Mutating a nanobody against a YCII-related protein

The target is a YCII-related domain-containing protein from Fundidesulfovibrio: MQADQTYLMLFEPNRPDFLQTMTDEERSVMTAHGAHCRELAAQGRVVLLGVCTDGAYGVLVFRAQSPEESRAFFEADPAVRAGIVTPRLHPFQVAMP

The starting nanobody, numbered sequentially along its chain rather than by an antibody scheme: QVKLEESGGGLVQAGRSLRLSCAASEHTSGILYMGWFRQAPGKERESVAVIFSGGESISYADSVKGRFTISRDNAKKTLYLQMNSLKPEDTAVYYCAAESVREFFETSWGQGTQVTVSS

Backbone model:
Amino acid sequence: MQADQTYLMLFEPNRPDFLQTMTDEERSVMTAHGAHCRELAAQGRVVLLGVCTDGAYGVLVFRAQSPEESRAFFEADPAVRAGIVTPRLHPFQVAMP
Amino acid sequence: QVKLEESGGGLVQAGRSLRLSCAASEHTSGILYMGWFRQAPGKERESVAVIFSGGESISYADSVKGRFTISRDNAKKTLYLQMNSLKPEDTAVYYCAAESVREFFETSWGQGTQVTVSS
């Protein structure tokens, strides 16, 4: 692989109390979201994965070879496809180790 | 991965109480939630009670509100479910679950403990 680009993905839940009111169906979608991220991590592409404990955002910092590849991952995410989060994708540069 | 072990299940008469325990094998600091779920024969698994981030937010299924109480002892790394006024409808296998952010939103499940409520 040539030099990968880094991207920031923000996942904003579609309601402020999502963490507290998650349905069983939404929980199942988030499990699939986790599997999706683990597949990317298995390829060595995840820099950081986290969640704001106040429910504001899920955060994924990851590497992709092209903008097209970064969008493909974004579009395939089960949480995005189910419409329970609003995603935002941005090119990103890590400033500190 | 968090290892979870349930205990406290059994056969109990309707109207009586039972307390379930769930021992976690490691720190819960990276845990988004911990909770109790149940599955009756021929039915899908459903949430019963869930504690979010540090135990400050608790959610109960409507069918158990006022009868069941979830609590957590962080020092002992143990989750509890106090089940009062038990009904035959509460008969199920009860599972402890935890979702760890550290493991990319993978839910960890215990093996389950049977609760049987006789009329």

Nothing here was measured in a lab; every structure and binding effect is a computational prediction.

The first baseline is the starting nanobody, which has no reliably modelled position on the target, so its CDR3 residue Phe105 has no known partners. Would dropping Phe105→Ile from the panel mean missing a better binder?

Result: No, predicted binding declines. The variant cannot be placed reliably either, so contacts cannot explain the effect of trading an aromatic ring for a smaller, branched side chain.

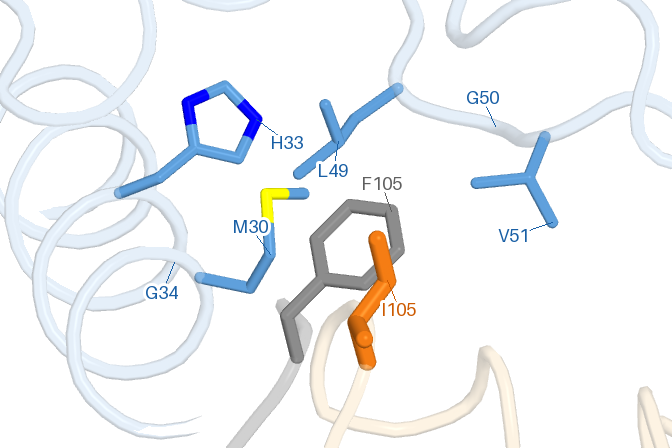
Phe105→Ile near target Met30, His33 and Val51, with the old side chain in gray, the new one in orange and target residues in blue. Here and below, any dashes link polar atoms that lie close in one sampled model; the description keeps to bonds found in a majority of the models.

Next door in CDR3, the nanobody's Phe104 also has no assignable contacts. What is the binding consequence of Phe104→Gln?

Result: Reduced predicted binding. The docking remains uncertain. A polar amide may be a poor substitute for a hydrophobic ring here, but that is only an inference.

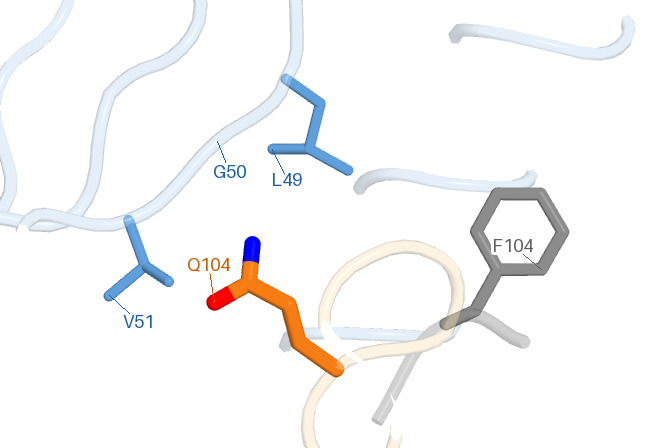
Phe104→Gln with target Leu49, Gly50 and Val51, the old binder superimposed on the new pose.

Thr107 lies further along CDR3, its partners likewise unknown. Is there any binding benefit from Thr107→His?

Result: None; it is a predicted liability. Histidine is bulkier than threonine, but without a trustworthy complex the cause stays open.

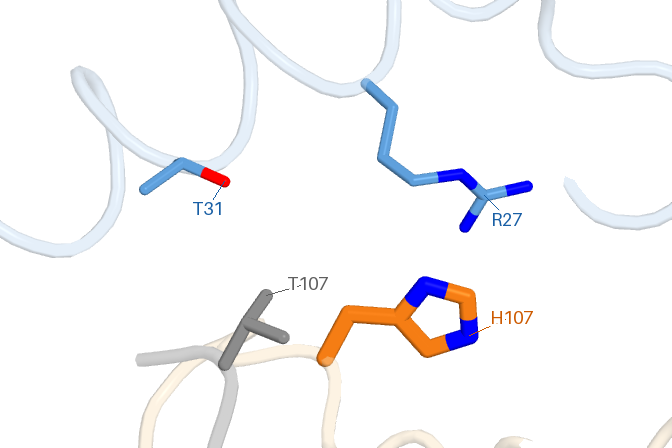
Thr107→His with target Arg27 and Thr31.

In the nanobody's CDR2, Ser53 cannot be tied to any target residue. How does Ser53→Gly affect complex formation?

Result: It is predicted to leave complex formation about the same. Removing the small side chain yields no dependable binding mode, and the starting sequence remains the baseline.

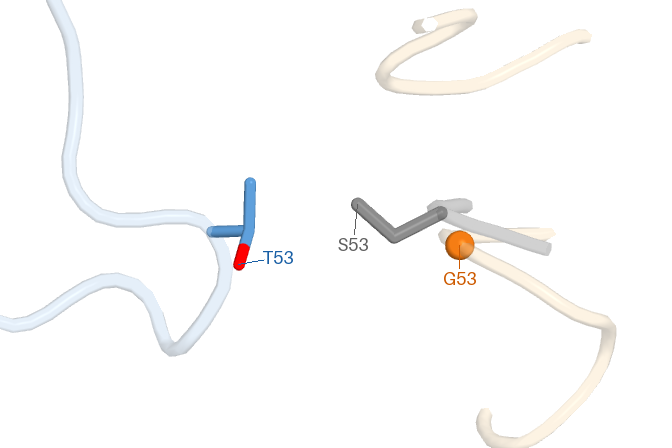
Nanobody Ser53→Gly with target Thr53.

Ser57 is another CDR2 residue with no established contacts. Would the Ser57→Arg variant bind more weakly than the baseline, or more strongly?

Result: More strongly, the prediction says, and it becomes the baseline. The complex now has a credible arrangement, in which Arg57 rests against target Thr21 and hydrogen-bonds to the backbone of target Met22. Arginine's long reach and hydrogen-bond donors probably supply an anchor that serine is too short to provide.

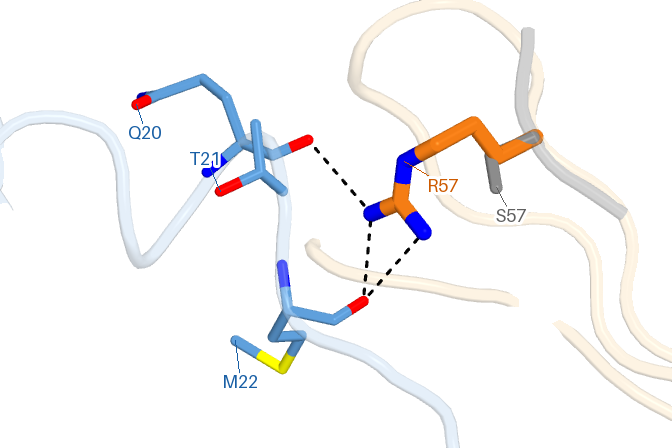
Ser57→Arg with target Gln20, Thr21 and Met22, the old binder superimposed on the new pose.

In this baseline, Tyr33 of CDR1 lies against target Arg27, and the backbone of CDR3's Glu103 hydrogen-bonds to target Arg38. Would skipping Tyr33→Gly + Glu103→Asn mean missing a better binder?

Result: No, predicted binding falls sharply, and the complex loses its defined arrangement. The pair removes both an aromatic ring and a negative charge close to target arginines. Either loss could matter, and this variant cannot separate them.

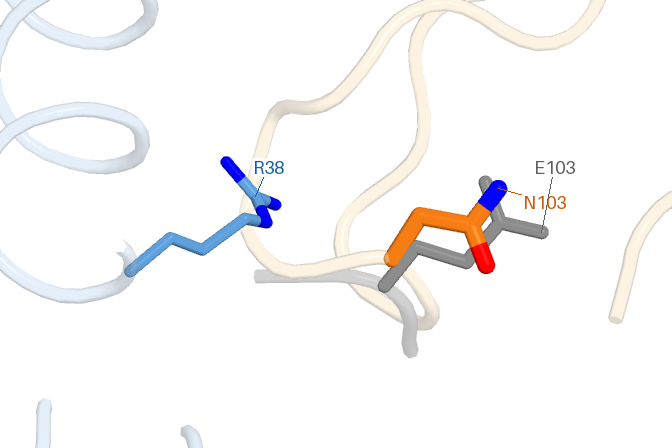
The Glu103→Asn mutation with target Arg38.

The nanobody's Thr107 just grazes target Thr31. What does Thr107→Asp do to binding?

Result: Predicted binding is reduced, and the variant has no clear placement. So light a contact does not explain the decline. With histidine also unfavorable earlier, threonine may be helping to shape CDR3.

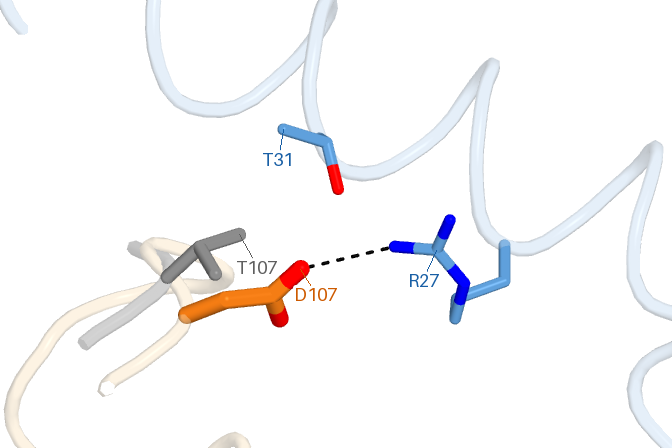
Thr107→Asp with target Arg27 and Thr31.

Back in CDR2, Arg57 touches target Thr21 and bonds to the target backbone at Met22. Does Arg57→Ile bring any binding benefit?

Result: None; the prediction marks it as a liability, and the docking turns uncertain again. Isoleucine's side chain cannot hydrogen-bond and serine's is short, so both comparisons suggest that this position needs a long donor.

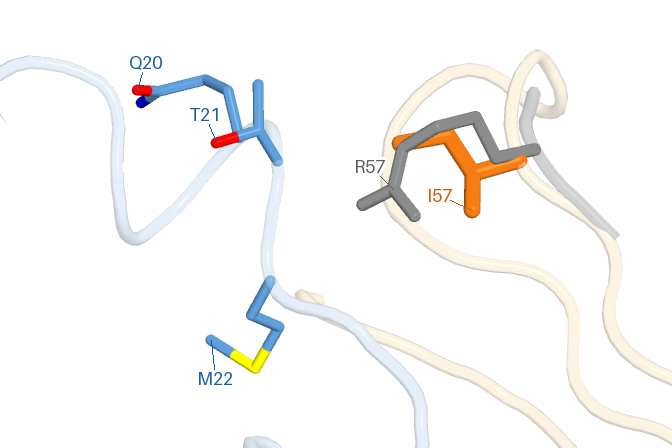
Arg57→Ile with target Gln20, Thr21 and Met22, the variant superimposed on the earlier design's pose.

The ring of the nanobody's Phe105 nestles among target Leu19, Met30 and His33. What should Phe105→Leu do to complex formation?

Result: Complex formation is predicted to be strongly disfavored, with no reliable binding mode left. Leucine, like isoleucine before it, is hydrophobic but smaller than phenylalanine and not flat. Spanning this patch seems to take a broad aromatic surface.

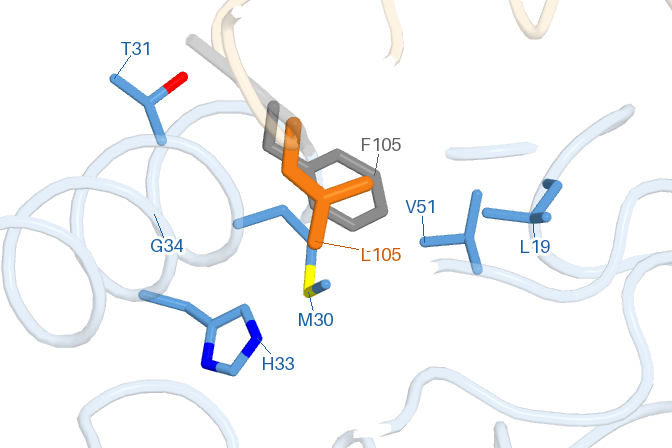
Phe105→Leu with target Leu19, Met30, His33 and Val51.

The nanobody's Phe104 sits between a target helix (His33, Gly34, Cys37) and a stretch of target strand (Leu49, Gly50, Val51), while its backbone hydrogen-bonds to target Arg38. Tried on the Arg57 baseline, would Phe104→Gln bind more weakly or more strongly?

Result: Much more weakly, according to the model, which can no longer place the nanobody with confidence. Glycines leave room for a ring to lie close to the target backbone, and a flexible, polar glutamine probably fills that largely nonpolar space poorly.

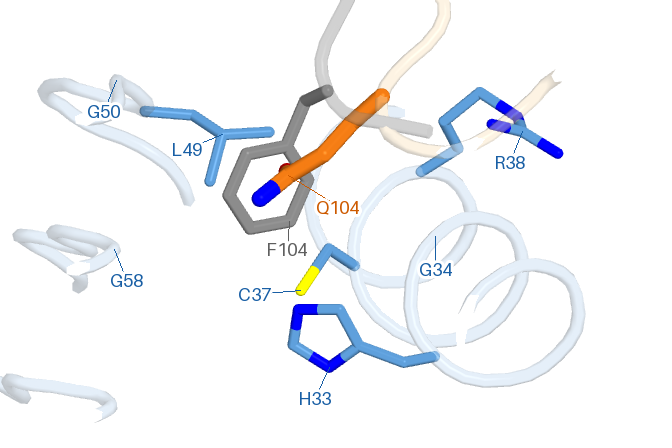
Phe104→Gln with target His33, Gly34, Cys37, Arg38 and Leu49.

The nanobody's Tyr33 leans on the positively charged target Arg27. Would leaving out Tyr33→Glu mean missing a better binder?

Result: No, predicted binding drops steeply, and the arrangement becomes unreliable. Glutamate could in principle form a salt bridge with arginine, but an opposite charge apparently cannot replace the broad face of a tyrosine.

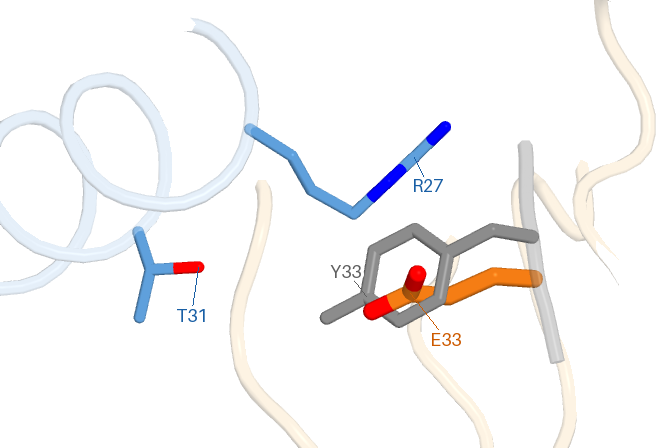
Tyr33→Glu with target Arg27 and Thr31.

With Tyr33 still against target Arg27 in the baseline, what is the binding consequence of Tyr33→Gly on its own?

Result: Greatly reduced predicted binding, again without a settled complex. This mutation is enough to cause a large loss like that of the earlier double variant, leaving the effect of Glu103→Asn unknown. Glycine and glutamate both lack the ring, which points to it as the important feature.

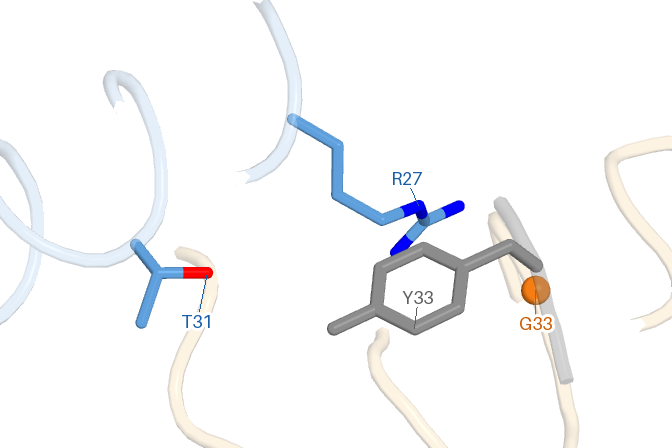
Tyr33→Gly with target Arg27 and Thr31.

The nanobody's Phe104 occupies the space lined by target His33, Gly34, Cys37, Leu49, Gly50 and Val51. Is there any binding benefit from Phe104→Tyr?

Result: Yes, a predicted benefit, and this variant becomes the baseline. Tyr104 retains all that packing and the backbone bond to target Arg38, and it adds a hydrogen bond to target His33. Elsewhere, the nanobody's Leu32 comes into contact with target Met22. Unlike glutamine, tyrosine offers a polar group while keeping the ring, which likely explains the gain.

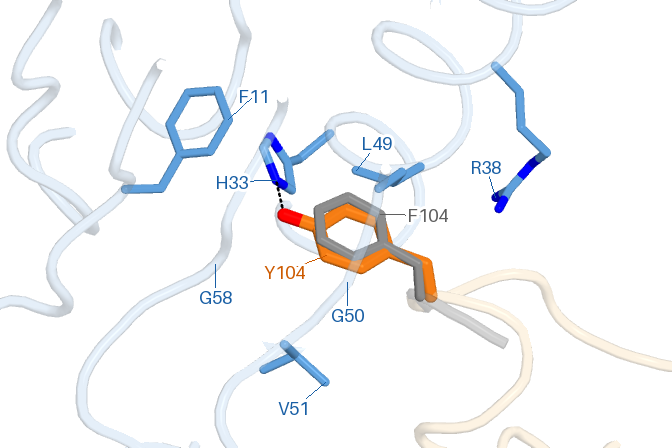
Phe104→Tyr with target Phe11, His33, Arg38, Leu49 and Val51.

In CDR2, Phe52 lies along target Met22, Thr23, Asp24 and Arg27. What effect does Phe52→Leu have on complex formation?

Result: Complex formation is predicted to be favored, so Leu52 joins the baseline. The nanobody shifts on the target, and Leu52 meets target Leu19, Gln20 and Asp54 instead. The nanobody's Leu32 moves from target Met22 to Val51. Its Tyr33 takes over the packing on Met22 and now hydrogen-bonds to Arg27 rather than lying against it, while its Arg57 leaves target Thr21. The smaller side chain may let the whole interface settle into a better fit, so the gain need not be local.

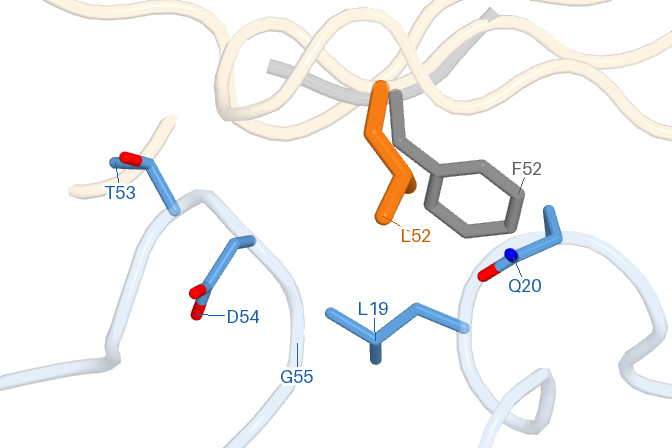
Phe52→Leu with target Leu19, Gln20 and Asp54, the old binder superimposed on the new pose.

The nanobody's Gly55, in CDR2, only brushes target Asp54. Its Phe105 contacts target Leu19, Met30 and His33, with a backbone hydrogen bond to target Thr31. Would Gly55→Thr + Phe105→Trp bind more weakly than the baseline, or more strongly?

Result: More strongly, by prediction, and both mutations are carried forward. Thr55 now presses against target Asp54. Trp105 keeps Leu19, Met30 and the Thr31 bond, and reaches Met22 in place of His33. A hydrogen bond between the backbones of nanobody Gly54 and target Thr53 is lost. A larger ring suits a methionine-rich patch and fits the poor showing of leucine and isoleucine, but neither mutation is tested alone, so neither can claim the credit.

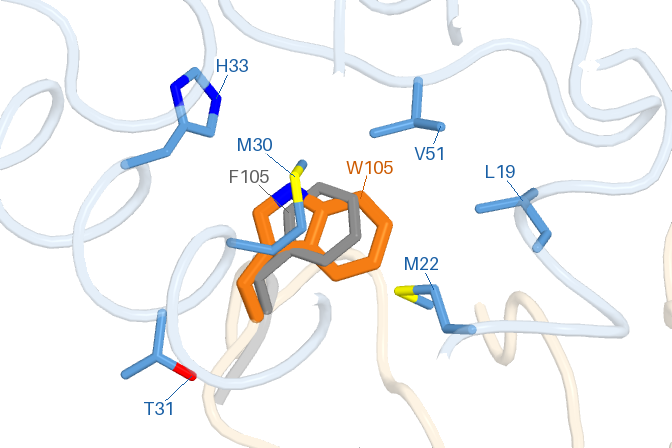
The Phe105→Trp mutation with target Leu19, Met22, Met30 and Thr31.

Glu106 in CDR3 forms a salt bridge with target Arg38. Would setting aside Glu106→Val mean missing a better binder?

Result: No, it is predicted to bind about the same, and the baseline keeps Glu106. Val106 makes only glancing contact with Arg38, and the nanobody's Leu32 loses its packing against target Thr53. The salt bridge seems to add little, perhaps because water competes for both charges.

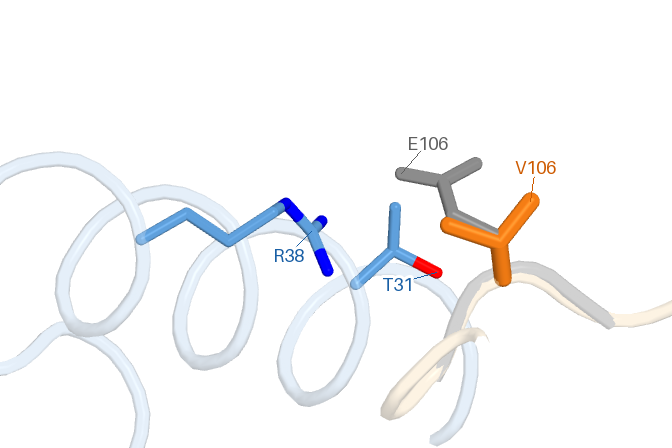
Glu106→Val with target Thr31 and Arg38.

Ile31 in CDR1 has no consistent contact with the target, and Gly54 in CDR2 just skims target Thr53. What is the binding consequence of Ile31→Leu + Gly54→Ala?

Result: Predicted binding is essentially unaltered, and neither mutation is kept. Leu31 finds no lasting partner either. Ala54 settles against target Thr53, but the nanobody's Leu52 loses touch with target Asp54, so small gains and losses may cancel.

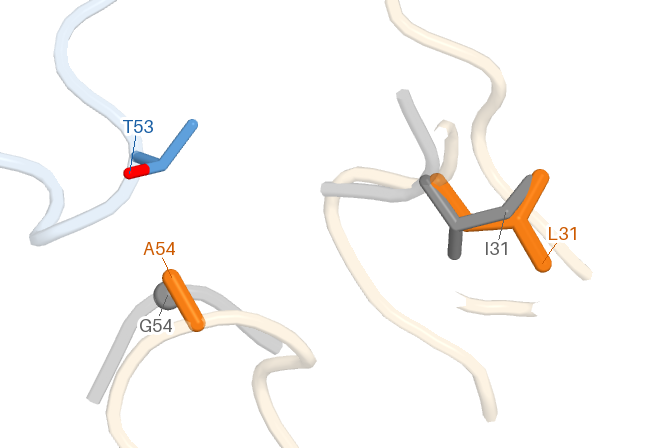
Ile31→Leu + Gly54→Ala with target Thr53.

The best design overall carries Phe52→Leu + Gly55→Thr + Ser57→Arg + Phe104→Tyr + Phe105→Trp. It is predicted to bind far better than the starting nanobody, and its interface is modelled with confidence.

Its sequence is: QVKLEESGGGLVQAGRSLRLSCAASEHTSGILYMGWFRQAPGKERESVAVILSGTERISYADSVKGRFTISRDNAKKTLYLQMNSLKPEDTAVYYCAAESVREYWETSWGQGTQVTVSS

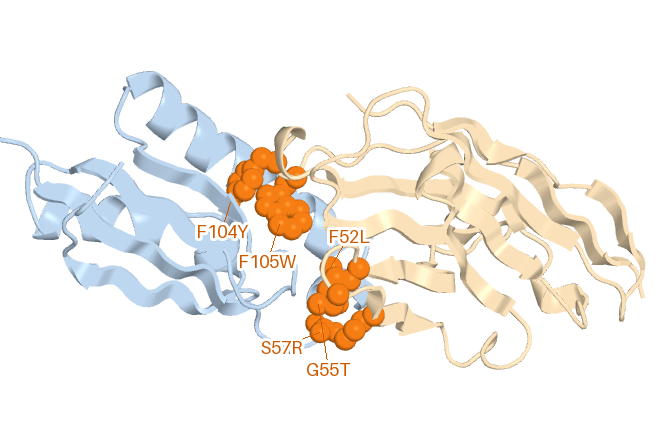
The whole final complex, with the target in pale blue, the nanobody in pale orange and side chains that differ from the start as orange spheres.

What does this target want from a binder? Above all, the predictions favor neighboring aromatic residues in CDR3. Position 104 does best with tyrosine, whose ring fits between the target's helix and strand and whose hydroxyl can bond to target His33. Position 105 needs a large ring against target Leu19 and Met30, either phenylalanine or the final design's tryptophan, which also reaches Met22. Backbone hydrogen bonds to target Arg38 and Thr31 help hold this loop in place.

In CDR1, the predictions favor keeping Tyr33 beside target Met22 and Arg27. In CDR2 they prefer leucine to phenylalanine at 52, and a long hydrogen-bond donor at 57, where arginine ends up bonding to the backbone of target Asp54. Thr55 touches that same residue, though its separate value is unknown. The framework also takes part, with Phe37 and Trp109 against target Arg27 and Arg45 forming a salt bridge with target Asp24, but no variant tests those contacts.

The changes to avoid, by these predictions, are removing the ring at nanobody position 33, 104 or 105, putting serine or isoleucine at 57, and replacing Thr107 with histidine or aspartate. The substitutions tried at 31, 53, 54 and 106 make little computed difference. Well-fitted rings and well-placed hydrogen bonds appear to count for more here than simply pairing opposite charges.